Engineer: The target is the antibiotic biosynthesis monooxygenase of Iodobacter ciconiae.
Target sequence: MVGPVSPPPSNSNKHRPHTMSMYIFATLESLPHTVEEVRAVLRNMAVSSRQEPGCLHYQLLQSAEQPTLLHVFEEYKDAESISAHQASPHYQNYRQIISDKLARQPSVTIMTSLLTDRSGH
The starting binder is an 85-residue minibinder: MESEAQRRRRRLIELIQEAIEKIRELREKRGKEPSEEELGKILAYVFEQLPPEKAEEGYRKVEQYKEMGFGAEPTAHLIKAFLFL

Predicted structure:
């Protein structure tokens, strides 16, 4: 009679669950004459970033009141995914291309949610 | 030709990646997270390369991320993100 064989238990170290996603809100301000160039660069960034395994959401937004203000709202599954995003070739290329087209350094804020989704995730 | 700023950035990337690998090695060898003291020592090599004000901000970020509940390796990844903002 063959006895039962169980897989070893998972490591009890806690990884952040999917419901504890990391969020980024970034604000870029173009110069008056570079808005279209900045939009084009950010669109290319969105295409590449959405292909990253850890990128769960990536939205490019333009202020309705001040068209030179562009925002990016991002969601990543964990901190390693944010690190991978910033190390990516498309992020590095974006930083080089955009550097002389902005009125100031981008504002980037990393966030977590304060509310738990009541649907259980 | 690589500029001085580019060399400094490359060195910082190398150091933070080494820190992340050391954190992984300690966790794997022991089966548990490095202590707060150990994490601080590992990251000190990175922060020593920064101007004092930015290094002080880096240590405040480490404390903040620990208070938010991040483990050592996620904290190091968030420090990597902070370095290149």
């Amino acid at each position: 009679m063959v006895g039962p064989v169980s897989p070893p238990p998972s490591n009890s170290n806690k990884h952040r669950p999917h419901t504890m996603s990391m969020y980024i809100f970034a604000t870029l301000e173009s110069l008056p004459h570079t808005v279209e160039e900045v939009r084009a660069v950010l669109r290319n960034m969105a295409v590449s970033s959405r292909q990253e395994p850890g990128c769960l959401h990536y939205q490019l937004l333009q202020s309705a009141e001040q068209p030179t203000l562009l925002h990016v709202f991002e969601e990543y599954k964990d901190a390693e995914s944010i690190s991978a995003h910033q190390a990516s070739p498309h992020y590095q290329n974006y930083r080089q291309i955009i550097s002389d087209k902005l009125a100031r350094q981008p504002s980037v804020t990393i966030m977590t949610s304060l509310l738990t989704d009541r649907s259980g995730h | 030709m690589e500029s001085e700023a580019q060399r400094r950035r490359r060195r910082l990337i190398e150091l933070i990646q080494e820190a992340i690998e050391k954190i992984r090695e300690l966790r794997e060898k022991r089966g548990k997270e490095p202590s707060e003291e150990e994490l601080g020592k590992i990251l000190a090599y990175v922060f020593e390369q920064l101007p004092p004000e930015k290094a002080e901000e880096g240590y405040r970020k480490v404390e903040q991320y620990k208070e938010m509940g991040f483990g050592a390796e996620p904290t190091a990844h968030l420090i990597k993100a902070f370095l290149f903002l």
Where does it sit?

Analyst: On the target's helical stretch from Ala79 to Gln96, and beside it on strand residues Met22, Val108 and Ile110. All structures here, and all gains or losses in binding, are computed rather than measured.

Engineer: The first step is Glu33→Ile/Phe70→Tyr/Glu73→Asn. Binder Glu33 has no steady contact, Phe70 rests on target Met22 and Thr112, and Glu73 lies near the target's like-charged Glu80. What is the predicted effect on binding?

Analyst: Decline. The variant cannot be placed reliably. Any relief of charge repulsion may be outweighed by a hydroxyl on the ring against Met22, but these effects can't be separated.

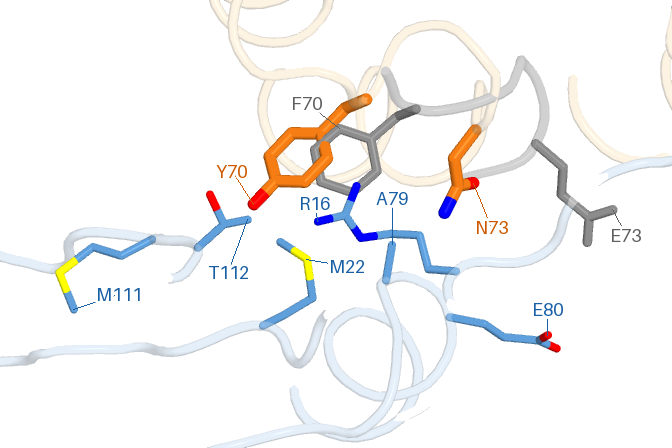
Phe70→Tyr/Glu73→Asn overlaid on the earlier pose near target Met22, Glu80 and Thr112, with old side chains gray, new ones orange and target residues blue. Only one of the repeated predictions is pictured each time, with dashes for its possible hydrogen bonds; the text follows the consensus of the predictions, so the two can differ.

Engineer: Does Phe70→Leu/Glu73→Arg/Leu78→Gln weaken or strengthen binding? Binder Leu78 lies against target Met22, Ala79 and Ile110.

Analyst: It is predicted to weaken it, with no dependable pose. A polar glutamine plausibly suits that greasy patch poorly.

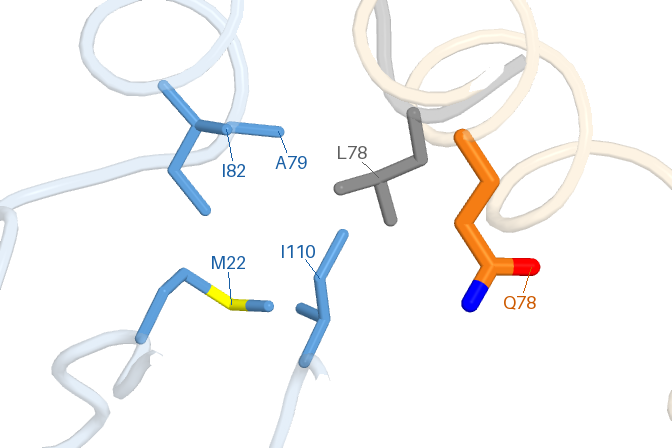
Leu78→Gln overlaid on the earlier pose, near target Met22, Ala79 and Ile110.

Engineer: Would Arg24→Ile/Lys32→Gly/Glu73→Asn give a stronger or weaker binder? Its Arg24 forms a salt bridge with target Glu80; its Lys32 has no lasting contact.

Analyst: Weaker, by prediction, and its placement is uncertain. Isoleucine cannot form the salt bridge, which may contribute.

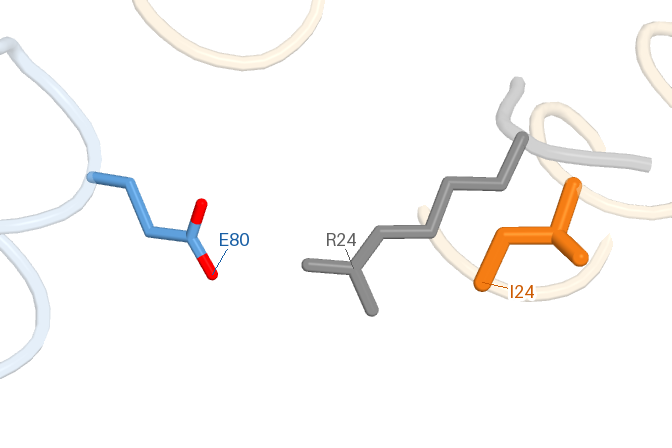
Arg24→Ile overlaid on the earlier pose, near target Glu80.

Engineer: Does Arg27→Glu/Glu33→Asp/Ala81→Ser make the association less stable? Of these binder residues, only Ala81 reaches the target, grazing Ile82 and Gln86.

Analyst: Yes, in the model, and no clear pose emerges. Such sparse contacts don't explain the loss.

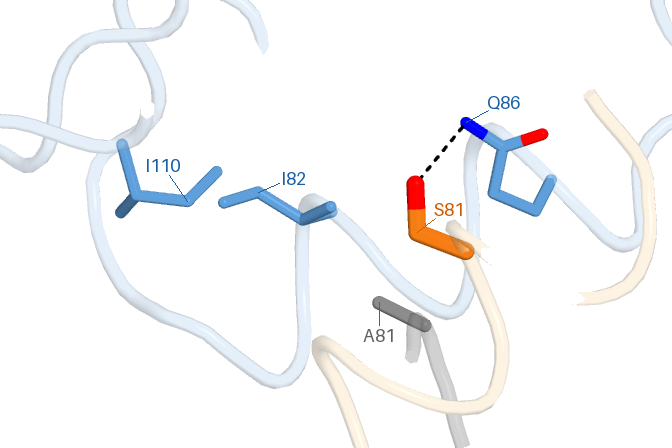
Ala81→Ser beside target Ile82 and Gln86.

Engineer: Predict complex formation with Gly31→Asn/Met68→Tyr/His77→Leu. Binder Gly31 has no steady partner, and Met68 brushes target Thr112. His77 lies on target Ala79, Glu80 and Ser83, hydrogen-bonding to the serine.

Analyst: It is predicted to be disfavoured, without a trustworthy pose. Leucine's inability to make that hydrogen bond is one possible cause.

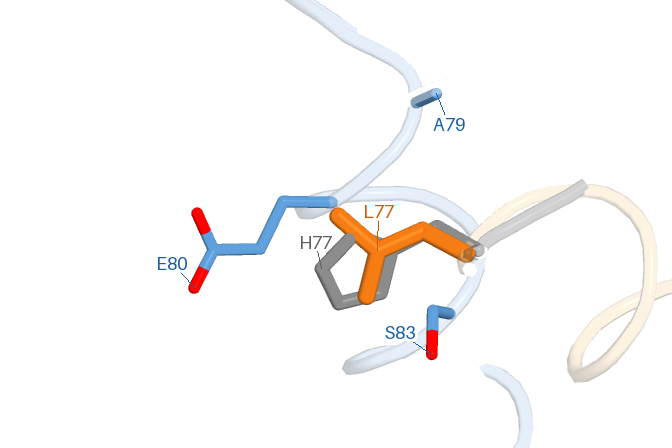
His77→Leu overlaid on the earlier pose, near target Ala79, Glu80 and Ser83.

Engineer: What is the consequence of Arg9→Lys/Gly31→Asp/Pro74→His? Binder Arg9 hydrogen-bonds to target Gln92, and Pro74 skims target Ala79.

Analyst: A predicted decline, with the position unresolved. Lysine keeps the charge but has less reach, and replacing glycine and proline may disturb the binder's backbone.

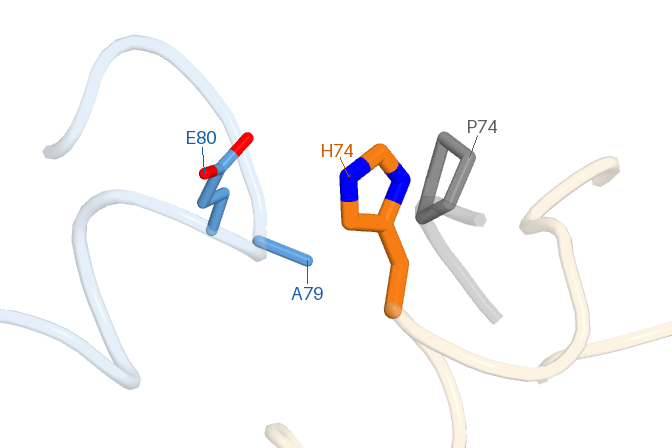
Pro74→His beside target Ala79 and Glu80.

Engineer: Does Glu33→Asp/Glu73→Ala/Pro74→Tyr weaken or strengthen binding? The last two sit by target Glu80 and Ala79.

Analyst: It weakens predicted binding, leaving no reliable pose. Tyrosine may be too bulky there. Removing the binder's Glu73 charge has not rescued any combination so far.

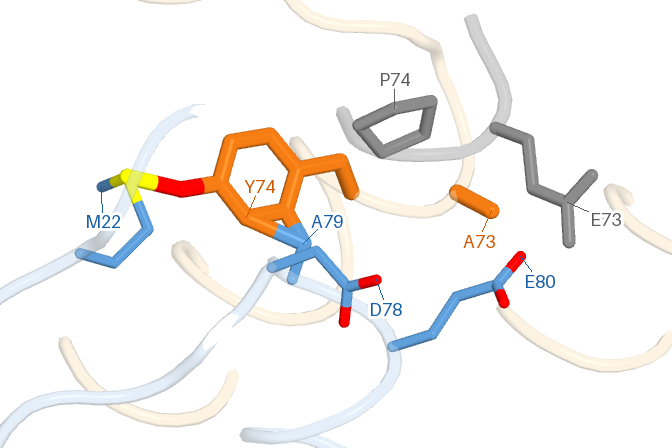
Pro74→Tyr/Glu73→Ala near target Ala79 and Glu80.

Engineer: Stronger or weaker with Glu33→Asp/Phe70→Tyr/Leu78→Val? Binder Phe70 and Leu78 share target Met22.

Analyst: Weaker is the prediction, again with uncertain placement. Valine is shorter and a poorer helix former, so it may underfill the patch. The starting design remains the current lead.

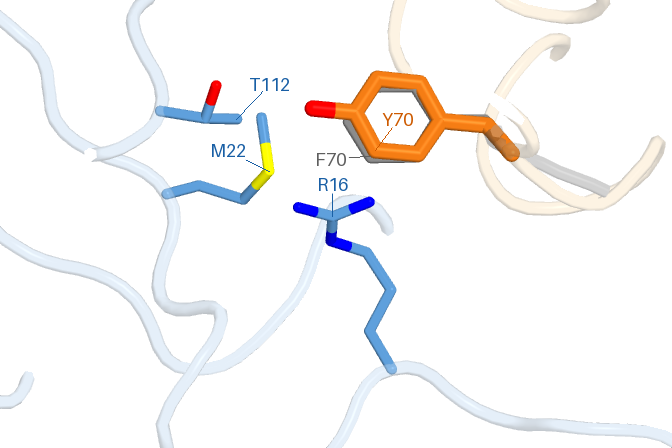
Phe70→Tyr overlaid on the earlier pose, near target Met22 and Thr112.

Engineer: Does Gln6→Leu/Glu21→Gln/Phe84→Leu make the association less stable? Binder Gln6 and Glu21 lack steady contacts, and Phe84 just reaches target Tyr91.

Analyst: No, it is modelled as more stable, and this becomes the current lead. Leu6 settles on target Gln96 and Leu84 on target Gln86 and Ala87, while Gln21 stays free. Binder Arg9 gains a hydrogen bond to the target's Gln86 backbone. The added packing probably helps, though neither leucine is tested alone.

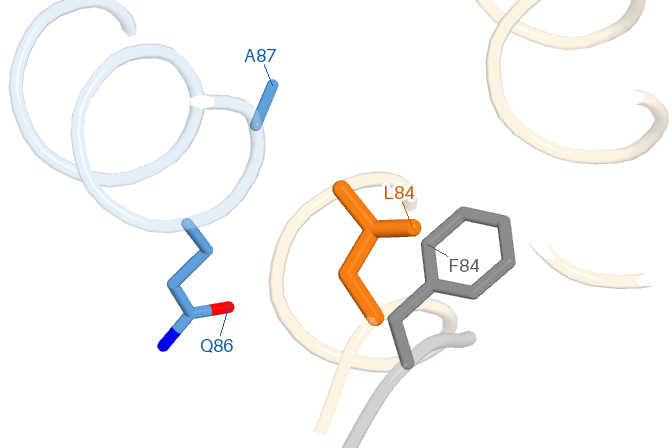
Phe84→Leu beside target Gln86 and Ala87.

Engineer: What about complex formation with Phe70→Leu/Phe82→Ala/Leu85→Ala? Binder Phe70 covers target Met22, and Phe82 has no regular contact. Leu85 rests on target Val108, with a backbone hydrogen bond to target Arg95.

Analyst: It is predicted to be disfavoured, with no convincing pose. Shrinking these hydrophobic side chains could cost both interface packing and the binder's own fold.

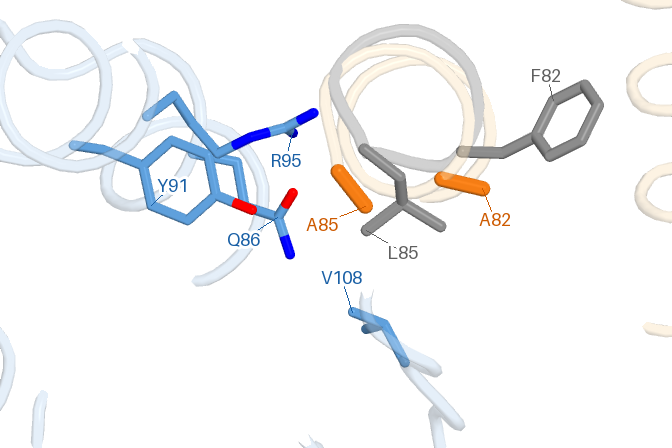
Leu85→Ala/Phe82→Ala near target Arg95 and Val108.

Engineer: How would you sum up Arg9→Tyr/Lys80→Leu/Leu84→Ala? Binder Arg9 bonds to the target's Gln86 backbone but sits near its positive Arg95. Lys80 lies on target Ser83, and Leu84 on target Gln86 and Ala87.

Analyst: A large predicted improvement, making this the current lead. The pose shifts. Tyr9 packs against and hydrogen-bonds to target Arg95, Leu80 only grazes target Ser83, and Ala84 meets target Gln86 with a backbone bond to Arg95. Binder Gln17 now bonds to the target's Ala87 backbone, Ile20 meets target Ser83, and Ala81 meets target Ile82. Perhaps the smaller residue at 84 lets the helices seat closer.

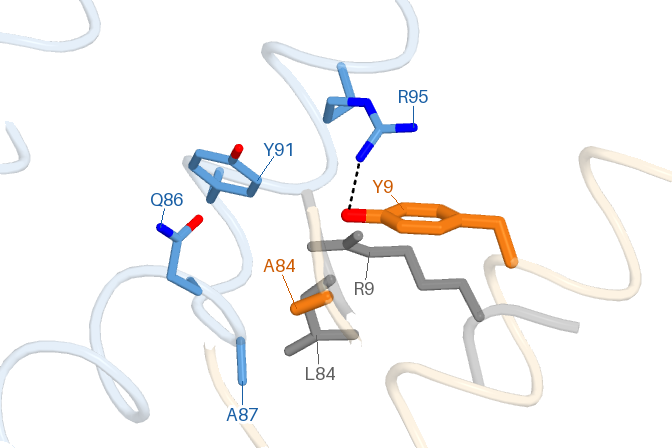
Arg9→Tyr/Leu84→Ala near target Gln86, Ala87 and Arg95.

Engineer: Does Tyr9→Arg alone weaken or strengthen binding? It gives up the tyrosine's contacts with target Arg95.

Analyst: It strengthens predicted binding and becomes the current lead. The pose shifts again: Arg9 hydrogen-bonds to target Gln92 and lies against Arg95 despite their like charges. Binder Ala84 switches its backbone bond from target Arg95 to Gln92. Arginine's reach may outweigh the repulsion. This also suggests the previous gain came from the mutations at 80 and 84, jointly or singly.

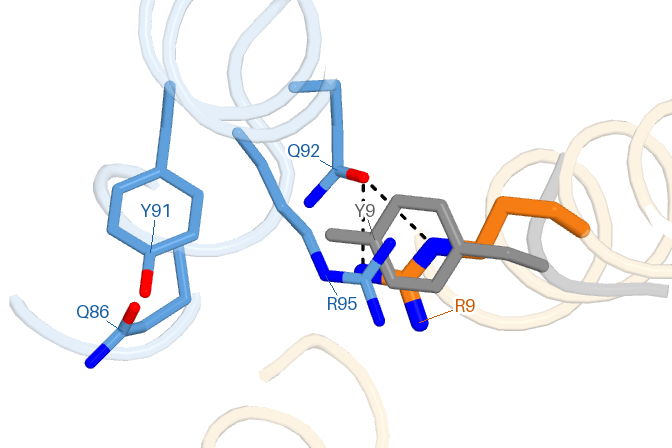
Tyr9→Arg beside target Gln92 and Arg95.

Engineer: Is Leu6→Glu/Gly71→Ser/Leu85→Gln a stronger or weaker binder? Its Leu6 now only brushes target Gln96, and Gly71 has no steady partner. Leu85 lies on target Gln86 and Val108, keeping its backbone bond to Arg95.

Analyst: Neither; predicted binding is comparable, so the current lead stays. Glu6 still brushes Gln96 and Ser71 stays free. Gln85 keeps leucine's contacts and adds a hydrogen bond to target Gln86. These positions seem to tolerate polarity.

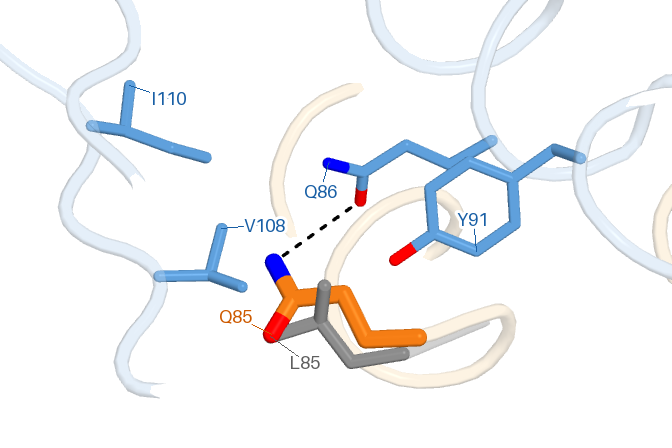
Leu85→Gln beside target Gln86 and Val108.

Engineer: Does Leu6→Tyr/Ile16→Phe/Leu80→His make the association less stable? These binder residues lightly touch target Gln96, Ala87 and Ser83, respectively.

Analyst: Yes, much less stable in the model. Tyr6 packs on target Gln92 and Gln96, and His80 on Ser83, while Phe16 loses contact. Binder Ile13 moves from target Gln92 to Ala87, and binder Gln17 and Ile20 lose their holds on Ala87 and Ser83. The rings may displace the binder's first helix.

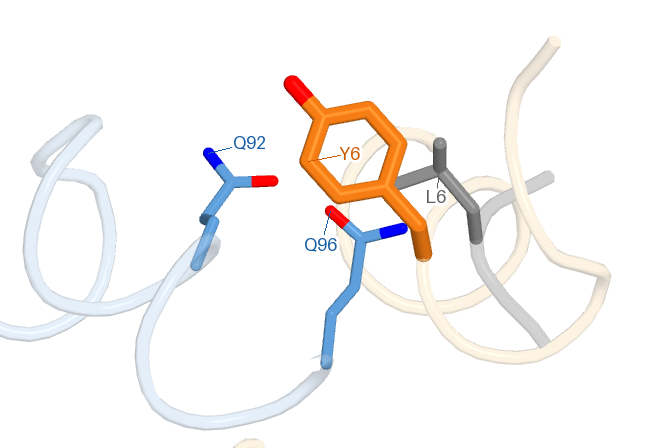
Leu6→Tyr near target Gln92 and Gln96, with the old binder overlaid on the new pose.

Engineer: Predict complex formation with Ile20→Tyr/Ala84→Gly/Leu85→Met. Binder Ile20 sits on target Ser83. Ala84 and Leu85 both meet target Gln86, with backbone bonds to Gln92 and Arg95, respectively.

Analyst: It is predicted to be strongly disfavoured. Tyr20 adds target Ala87 and a hydrogen bond to Gln86, and Met85 reaches target Ile24 and Tyr91. But Gly84 makes only glancing contacts, and the binder loses its Gln17 hydrogen bond and Arg24 salt bridge. The new contacts apparently don't repay those losses.

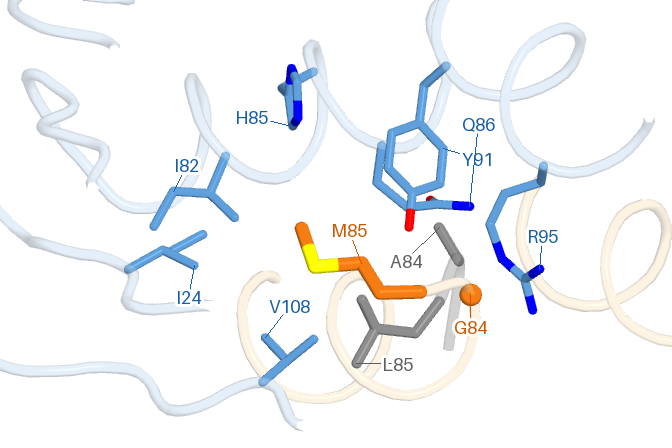
Leu85→Met/Ala84→Gly near target Ile24, Gln86, Tyr91 and Arg95.

Engineer: What is the consequence of Ile20→Thr alone, at that contact with target Ser83?

Analyst: A steep predicted decline. Thr20 hardly reaches target Glu80 and Ser83. Binder His77 loses its packing and hydrogen bond with Ser83, and Ala84 its bond to target Gln92. Isoleucine's nonpolar bulk seems to support the surrounding interface.

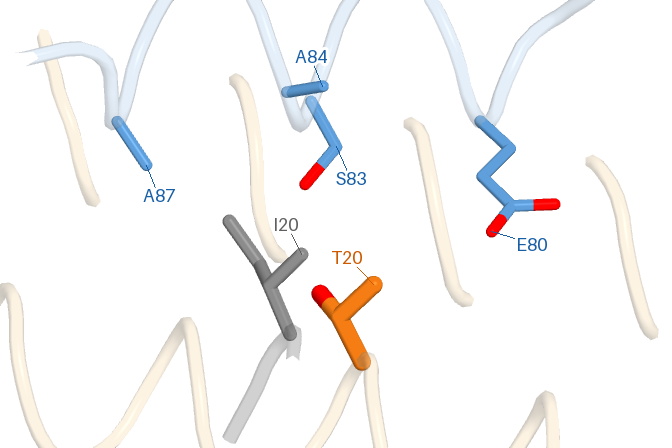
Ile20→Thr near target Glu80 and Ser83.

Engineer: Does His77→Asn/Ala84→Pro/Leu85→Met weaken or strengthen binding? Binder His77 holds target Ser83, while the other two lie on target Gln86 and make those backbone bonds.

Analyst: It greatly weakens predicted binding, and no pose is dependable. Proline may distort the helix end, and asparagine offers less packing surface than histidine.

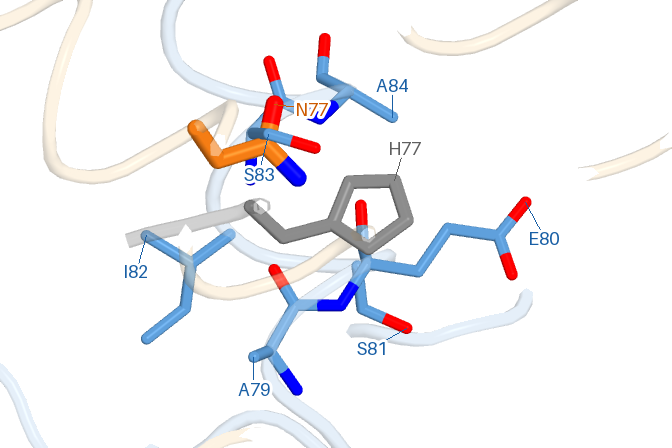
His77→Asn overlaid on the earlier pose, near target Ala79, Glu80 and Ser83.

Engineer: Which design is best overall?

Analyst: The one left by Tyr9→Arg, which differs from the start by Gln6→Leu/Glu21→Gln/Lys80→Leu/Phe84→Ala. It is predicted to bind far better, with a confidently modelled interface.
Its sequence: MESEALRRRRRLIELIQEAIQKIRELREKRGKEPSEEELGKILAYVFEQLPPEKAEEGYRKVEQYKEMGFGAEPTAHLILAFLAL

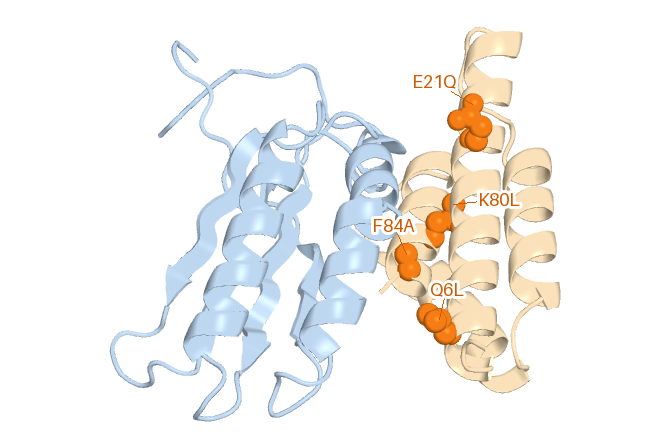
The final complex, with the target pale blue, the binder pale orange and side chains that differ from the start as orange spheres.

Engineer: What does this target want from a binder?

Analyst: The predictions favor hydrophobic Phe70 and Leu78 over target Met22, and Ile20 and hydrogen-bonding His77 at target Ser83. Binder Arg24 and Arg27 pair with target Glu80, Gln17 bonds to the target's Ala87 backbone, and Arg9 and Ile13 meet target Gln92. Small Ala84, alongside Leu80, is favored, and leucine or glutamine fits at 85.

They argue against threonine at binder position 20 and, less certainly, against rings at 6, 16 and 20, glycine or proline at 84, and replacing Phe70, His77 or Leu78. Only the preferences for Arg9 over tyrosine and Ile20 over threonine rest on single mutations.